Shaping an antibody against a Blautia ThiS family protein

How does an antibody grip a surface that mixes greasy side chains, scattered charges and a glycine tail offering little but backbone? That is the problem posed by this site on a ThiS family protein from Blautia. Every structure and effect here comes from computer prediction, not measurement.

The target: MRIKIIVESIIIPKSGRDHELEVGADASAADVVKKMEEEGLTGSLTAAEVLQTHMLICNSKHIGPEAELKDGDTLMIIKTLLGG

The starting antibody Fv: VH: QVQLVQSGAEVKKPGASVKVSCKASGYTFTLFSISWVRQAPGQGIEWMGWIEPGDDETNYAQKVQGRVTMTTDRSTSTAYMDLRSLRSDDTAVYYCARYGPPGDDGTGGFFGMSVWGQGTTVTVSS VL: DVVMTQSPLSLPVTLGQPASISCRSSQSLLDKYGAIYLNWFQQRPGQSPRRLIYKASSRDSGVPDRFSGSGSGTDFTLKISRVEAEDVGFYYCMQAVQDPLTFGGGTKVEIK

Backbone model:
Amino acid sequence: MRIKIIVESIIIPKSGRDHELEVGADASAADVVKKMEEEGLTGSLTAAEVLQTHMLICNSKHIGPEAELKDGDTLMIIKTLLGG
Amino acid sequence: QVQLVQSGAEVKKPGASVKVSCKASGYTFTLFSISWVRQAPGQGIEWMGWIEPGDDETNYAQKVQGRVTMTTDRSTSTAYMDLRSLRSDDTAVYYCARYGPPGDDGTGGFFGMSVWGQGTTVTVSS
Amino acid sequence: DVVMTQSPLSLPVTLGQPASISCRSSQSLLDKYGAIYLNWFQQRPGQSPRRLIYKASSRDSGVPDRFSGSGSGTDFTLKISRVEAEDVGFYYCMQAVQDPLTFGGGTKVEIK
């Protein structure tokens, strides 16, 4: 399935650009972030470090890393509001 | 495990300065802000400000603006809070606290000061 | 500044009985994504604060399930279903929706 990625973060290169990833049919948000790491979209951060430092938003709602995504979903990855 | 270890107690005269250290371990220091708070004897908790170690950005509470400087040393994973022109009403326990998820278990969501140092007692007396 | 108001200031309780602490904010702590920036802290005598609850109702790892948080918007409650001797101390709510971060005035829980 295809997931659109929107990154709003000063610690991730290419933040503010749209990305699109192909992932497995039952992929979680964490699986998508792992795929981002594999594609070189997280800079020097591991997937675990991204998940520790960023909020995950899907369908205008805050989600956890284990949340299952659907084909065509947009995953927003936002640096936390306080502390930069 | 995530840990914040602070420097020891200080006794100061009015007009002096104090610099409290907060050594972080168990996580990537540059990824999470450090807040400083204080608690006067028998009083509640007062936020003093935060520092982002990644870019040294700071935001200070208005009541200490102009007297406080927060810094980091990335090579030692240590945050510092320097409070100048001390007054007797600065007598308090000073805490550092890390923003971010509890522990190192990798869950997202950042909603407050999850890990705290042990506190540093600063006594300002004439 | 967001003002946080706690009640009661002092809460004497009998061991094994429930306790309830109220916190009210001067403005909503809800963001546009449905997250609530309300935390609860416990400070045992002589210790640093420990976070118990984040997101108004989520327990931190290692926090006993007798602690629960509820509420939304501006009105929040921390409950202890059965008070134990180790629960003695001060409890603080805190908002993290905006700077300056602000705490409630605290609630002293003590065994009567």

HC and LC mark the antibody's heavy and light chains, other residues are the target's, and numbering runs sequentially along each chain. Each mutant is built on and compared with the working design, the best so far. Initially that is the starting antibody, which the model cannot place reliably on the target.

1. Does HC L31F/D104V make this a weaker binder? Neither the CDR-H1 leucine nor the CDR-H3 aspartate has a known contact. Prediction: yes, weaker. The added nonpolar surface yields no reliable placement, so contacts cannot explain the decline.

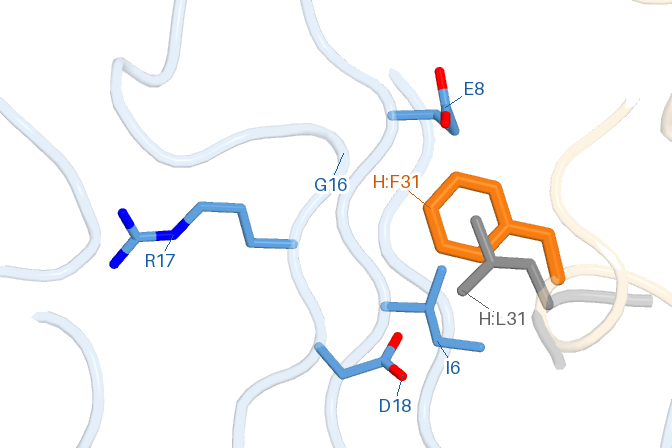
HC L31F near target I6, E8 and R17, with the old binder overlaid on the new pose; old side chains are gray, new ones orange and target residues blue. Here and below, any dashes link polar atoms that lie close in one sampled model; the discussion ignores those that don't recur across predictions.

2. True or false: HC Y99D with LC A96R strengthens binding. These CDR-H3 and CDR-L3 residues have no established partners. Prediction: false; binding weakens. With the added charges, the complex remains unresolved.

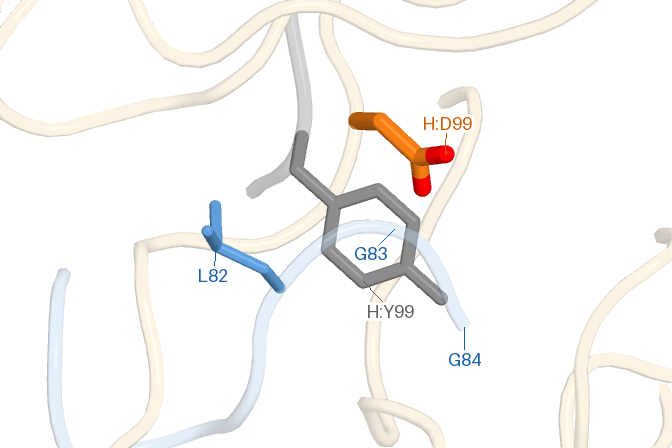
HC Y99D with target L82, G83 and G84.

3. Does HC L31H with LC D99N hold the target more tightly? The leucine and the CDR-L3 aspartate have no assigned contacts. Prediction: seemingly not; the grip loosens. Placement stays uncertain, leaving no structural explanation.

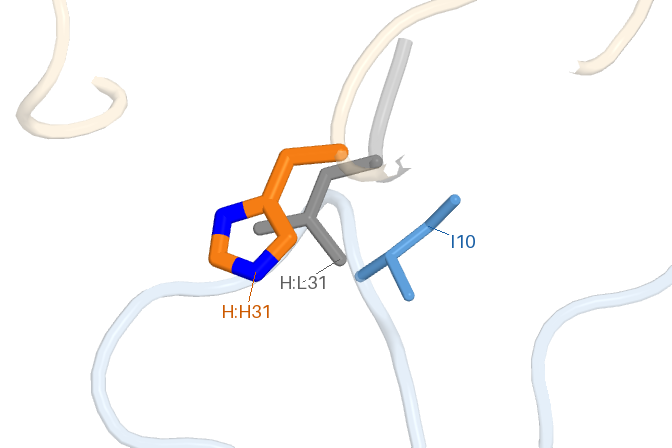
HC L31H near target I10, with the old binder overlaid on the new pose.

4. Up, down or flat: how does HC L31F/F111L with LC Y37F affect binding? These CDR-H1, CDR-H3 and CDR-L1 positions have no known partners. Prediction: down. Reshuffling nonpolar side chains gives no trustworthy complex, and we keep the starting antibody.

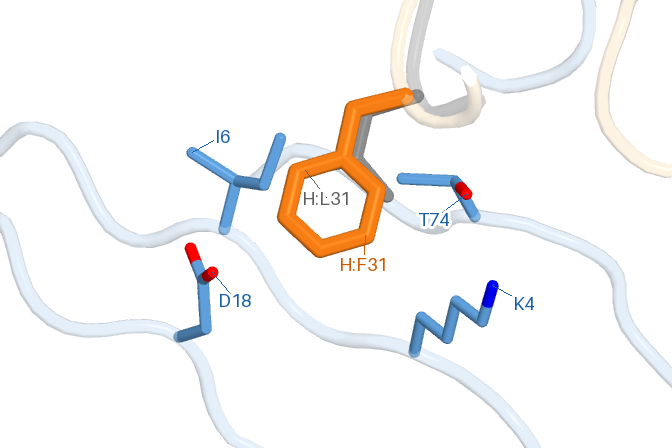
HC L31F near target K4, I6, D18 and T74, with the old binder overlaid on the new pose.

5. Should we expect improvement from HC G54E/D105N? The CDR-H2 glycine and CDR-H3 aspartate have no defined contacts. Prediction: yes, improvement. A credible complex appears, with HC E54 against I10 and I11 and HC N105 making no consistent contact. Glutamate's methylene groups may give the isoleucines a surface glycine cannot, though either swap could contribute. This becomes the working design.

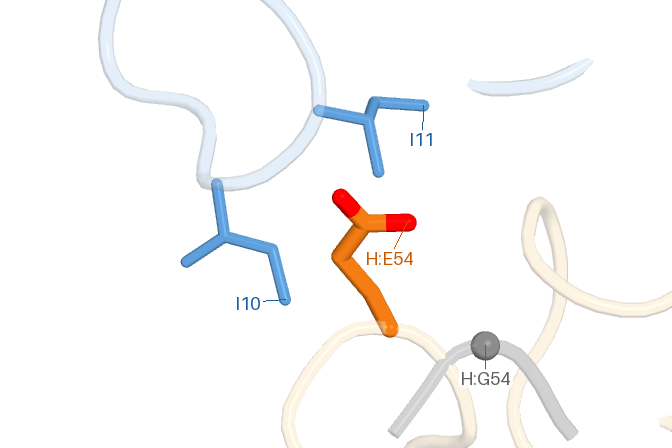
HC G54E with target I10 and I11.

6. Does HC T30S/L31K weaken binding? In CDR-H1, the threonine grazes I11, while the leucine rests against L45, E49 and T53. Prediction: yes, much weaker. The model can no longer settle on a placement. Lysine might seem a match for E49, but the patch may prefer leucine's nonpolar bulk.

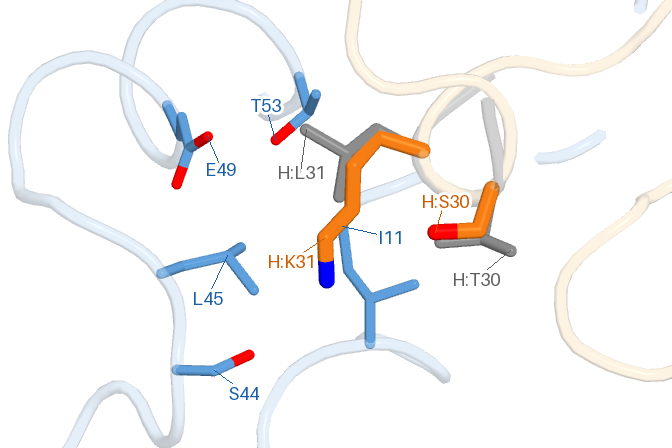
HC T30S/L31K overlaid on the earlier pose, with target I11, L45, E49 and T53.

7. True or false: HC F32L/F110S with LC Y33A strengthens binding. HC F32 meets Q52 and T53, and HC F110 meets H54, M55 and H62. LC Y33 lies against I57, S60 and I78 and shares a backbone hydrogen bond with H62. Prediction: false; binding weakens sharply. No dependable complex survives, probably because removing these aromatic rings strips away too much contact surface.

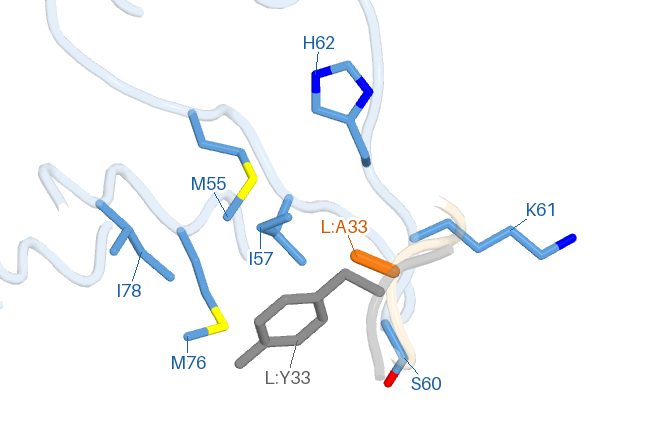
LC Y33A overlaid on the earlier pose, with target M55, I57, S60, H62 and I78.

8. Does LC A96N/D99M hold on more tightly? Both CDR-L3 residues only brush L82 and G83 in the target's tail. Prediction: seemingly yes, by a wide margin. LC N96 hydrogen-bonds to the L81 backbone and pairs its own backbone with G83, while LC M99 settles against L82. HC S33 and HC Y99 also reach L81, though HC L31 leaves T53. The pair plausibly suits both sides of the tail's chemistry: an amide for exposed backbone, a greasy chain for leucine. Both swaps carry forward.

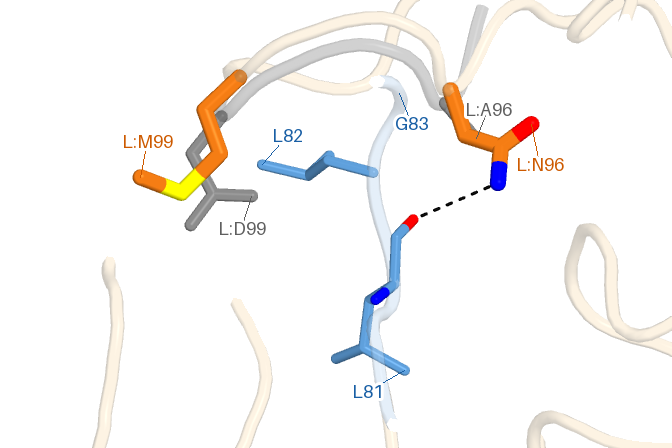
LC A96N/D99M with target L81, L82 and G83.

9. Up, down or flat for HC F32I/E52P with LC L101W? HC F32 contacts Q52 and T53, HC E52 touches I10 and forms a salt bridge with K79, and LC L101 skims L82. Prediction: far down. The placement becomes unreliable. Proline cannot keep the salt bridge, but the lost ring or bulky tryptophan could also matter.

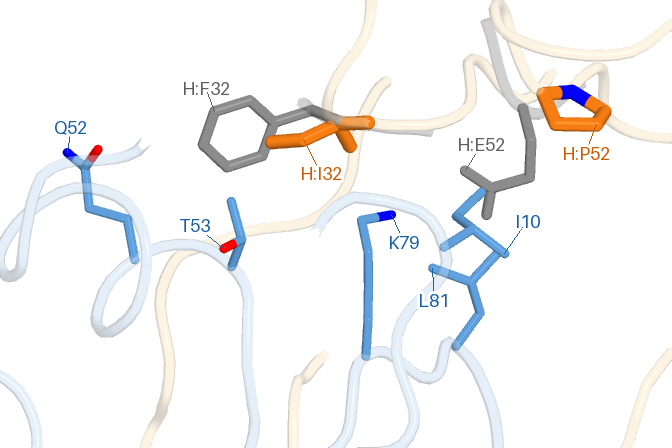
HC F32I/E52P overlaid on the earlier pose, with target I10, Q52, T53 and K79.

10. Should HC T107F with LC Y37I/V97L improve the binder? HC T107 in CDR-H3 touches P65, LC Y37 contacts L82 and G83, and LC V97 shares a backbone hydrogen bond with G83. Prediction: yes, expect improvement. HC F107 spans L51, L56 and P65. Both new LC residues lie against G83, giving up the L82 contact and backbone bond, while LC D31 gains a hydrogen bond to H62. Fuller coverage of a nonpolar patch by phenylalanine is a plausible contributor. All three swaps join the working design.

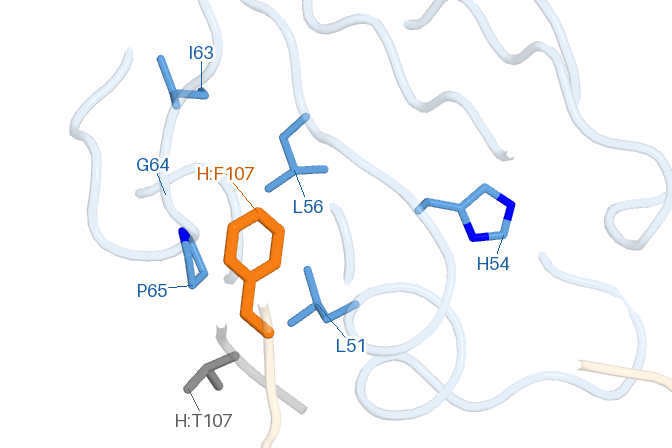
HC T107F with target L51, L56 and P65.

11. Does HC D56G with LC I36L make a weaker binder? Neither residue, in CDR-H2 and CDR-L1 respectively, consistently touches the target. Prediction: not weaker, just about equivalent. The replacements also stay clear of it, which likely explains the indifference. The working design stands.

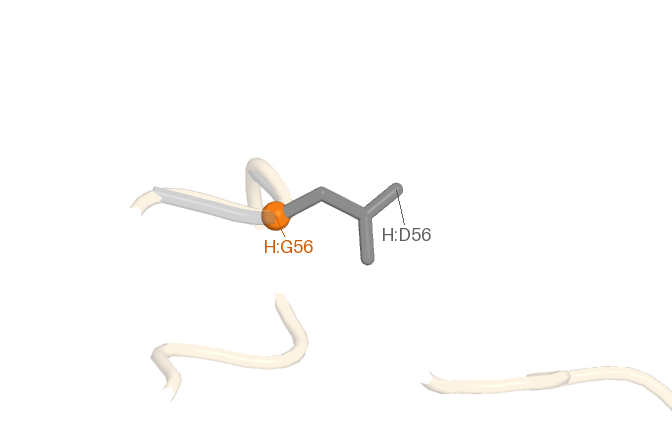
HC D56G, with no target residue close enough to draw.

12. True or false: HC E54G/D55T strengthens binding. The glutamate leans on I10 and I11, and the aspartate grazes I10. Prediction: false; binding falls steeply. Threonine still grazes I10, but glycine loses both isoleucines. HC L31 also leaves I11, and HC S33 and HC Y99 leave L81. This suggests HC E54 helps seat the surrounding loops, although the swap is not tested alone.

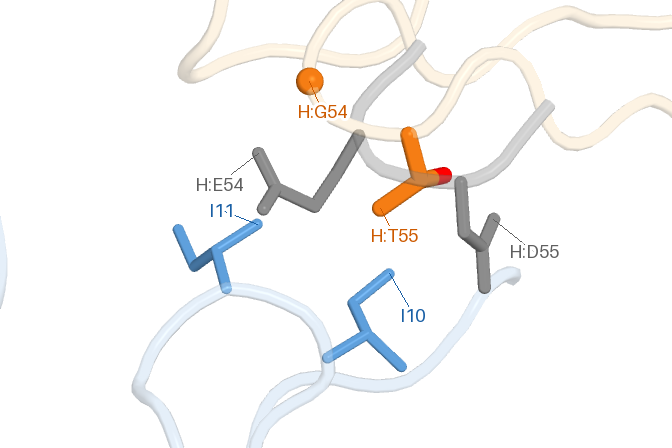
HC E54G/D55T with target I10 and I11.

13. Does HC F32D with LC D31S grip more tightly? The phenylalanine covers Q52 and T53. The CDR-L1 aspartate sits against H62, G83 and G84, hydrogen-bonding to H62 and the G84 backbone. Prediction: seemingly not; the grip loosens greatly. The complex becomes uncertain. Serine may be too short to bridge those partners, and aspartate is a poor substitute for a ring.

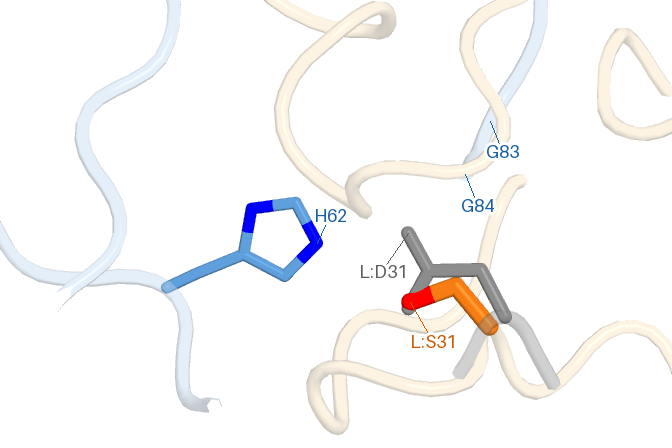
LC D31S overlaid on the earlier pose, with target H62, G83 and G84.

14. Up, down or flat for HC F32N/E52W/F107A? The phenylalanines cover Q52 and T53, and L51, L56 and P65, respectively; the glutamate meets I10 and K79. Prediction: steeply down. No convincing placement remains, plausibly because both rings and the charge pairing go at once.

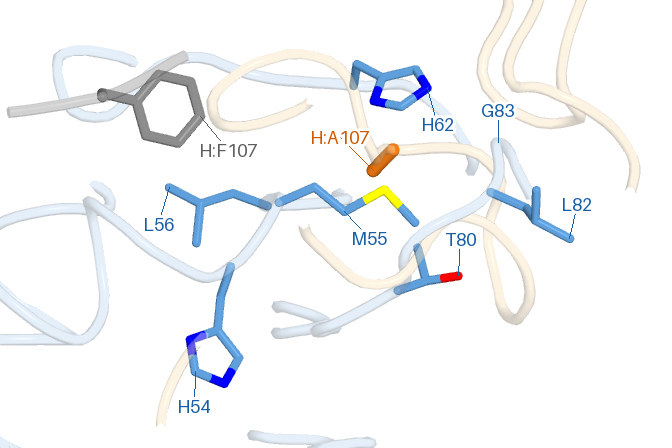
HC F107A overlaid on the earlier pose, with target H54, M55, L56 and H62.

15. Should we expect improvement from HC E52Q/D55Y/F107L? HC E52 touches I10 and pairs with K79, HC D55 brushes I10, and HC F107 covers L51, L56 and P65. Prediction: no, expect a large decline. Glutamine trades its predecessor's contacts for a hydrogen bond to the G84 backbone, and leucine reaches only P65. Tyrosine gains contact and a hydrogen bond with I10, apparently too little to replace the salt bridge and nonpolar coverage.

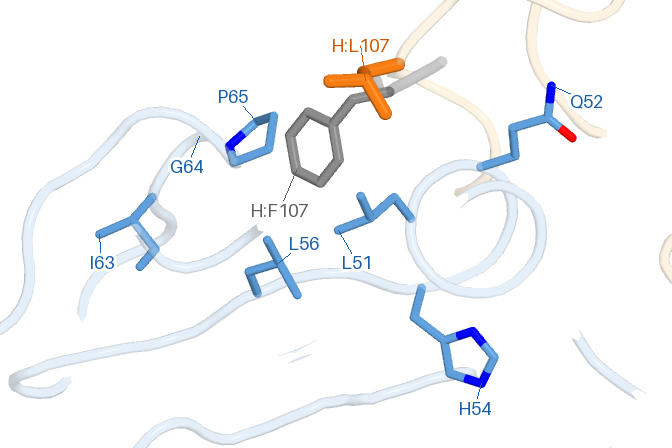
HC F107L with target L51, L56 and P65.

16. Does LC N96L/L97F weaken binding? The asparagine hydrogen-bonds to the L81 and G83 backbone, and the leucine rests on G83. Prediction: yes, weaker. LC L96 keeps the backbone link to G83 but has no amide side chain for L81. LC F97 gains contact and a backbone bond with G84, while LC D31 and LC K32 lose that residue. The tail may favor its earlier polar partners over extra bulk.

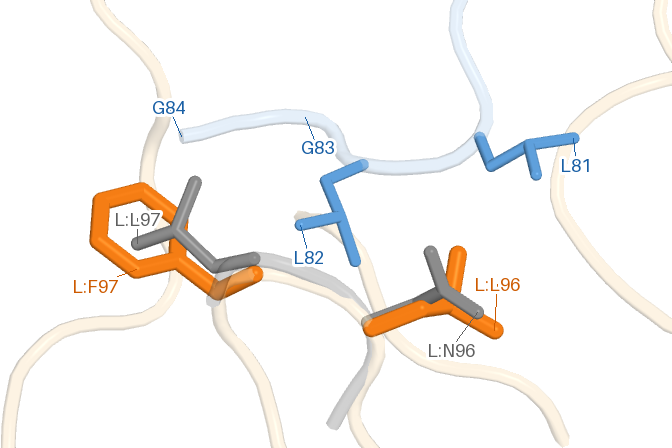
LC N96L/L97F with target L81, L82, G83 and G84.

17. True or false: HC L31G/E52Y with LC L101Y strengthens binding. HC L31 contacts I11, L45 and E49, HC E52 meets I10 and K79, and LC L101 skims L82. Prediction: false; binding is much weaker. The model loses confidence in the complex. Losing the leucine side chain and salt bridge probably hurts, and tyrosine may crowd the tail.

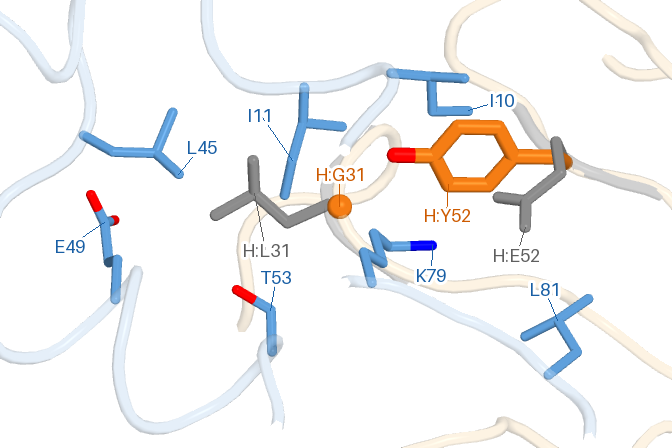
HC L31G/E52Y overlaid on the earlier pose, with target I10, I11, L45, E49 and K79.

18. Does HC S33Y/W50L hold on more tightly? The CDR-H1 serine hydrogen-bonds to K79 and touches L81, while the CDR-H2 tryptophan covers L81 and L82. Prediction: seemingly not; the grip loosens. Tyrosine contacts T80 and L81 but drops the K79 bond, and leucine reaches only L81. A small hydroxyl beside a broad ring seems the better arrangement.

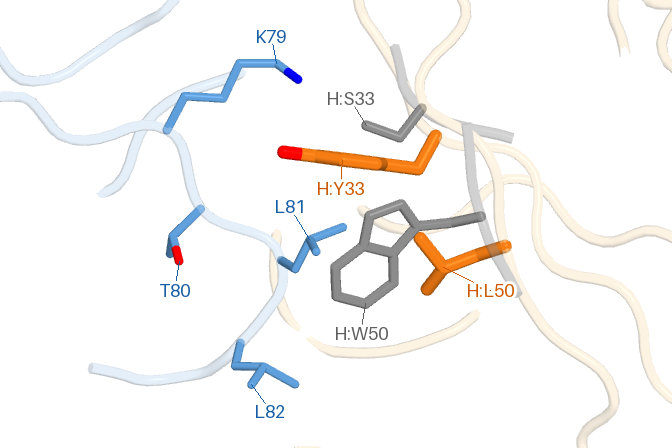
HC S33Y/W50L with target K79, T80, L81 and L82.

The best design overall is mutant 10, carrying HC G54E/D105N/T107F and LC Y37I/A96N/V97L/D99M. It is predicted to bind far better than the start, with a confidently modelled interface.

Its sequence: VH: QVQLVQSGAEVKKPGASVKVSCKASGYTFTLFSISWVRQAPGQGIEWMGWIEPEDDETNYAQKVQGRVTMTTDRSTSTAYMDLRSLRSDDTAVYYCARYGPPGDNGFGGFFGMSVWGQGTTVTVSS VL: DVVMTQSPLSLPVTLGQPASISCRSSQSLLDKYGAIILNWFQQRPGQSPRRLIYKASSRDSGVPDRFSGSGSGTDFTLKISRVEAEDVGFYYCMQNLQMPLTFGGGTKVEIK

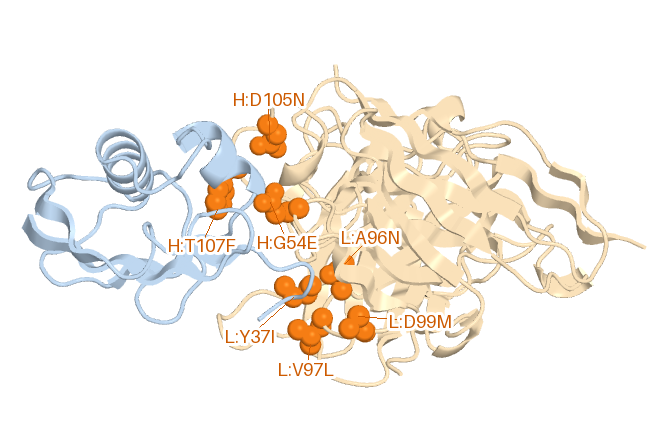
The final complex, with the target pale blue, the binder pale orange and side chains that differ from the start as orange spheres.

What does this target want? Since the swaps come in groups, individual roles are inferences. At the tail, the predictions favor nonpolar cover for L81 and L82 from HC W50, HC Y99 and LC M99, with polar backbone partners in LC N96 and LC D31. At K79, they favor the acid HC E52 and the small hydroxyl of HC S33.

Elsewhere they favor aromatic rings: HC F32 on Q52 and T53, HC F107 on L51, L56 and P65, HC F110 on M55, and LC Y33 around I57 and H62. HC E54 needs a side chain that reaches I10 and I11, and HC L31 nonpolar bulk for I11 and L45. The predictions argue against shrinking those rings, removing the charge opposite K79, or trading the tail's hydrogen bonds for more grease.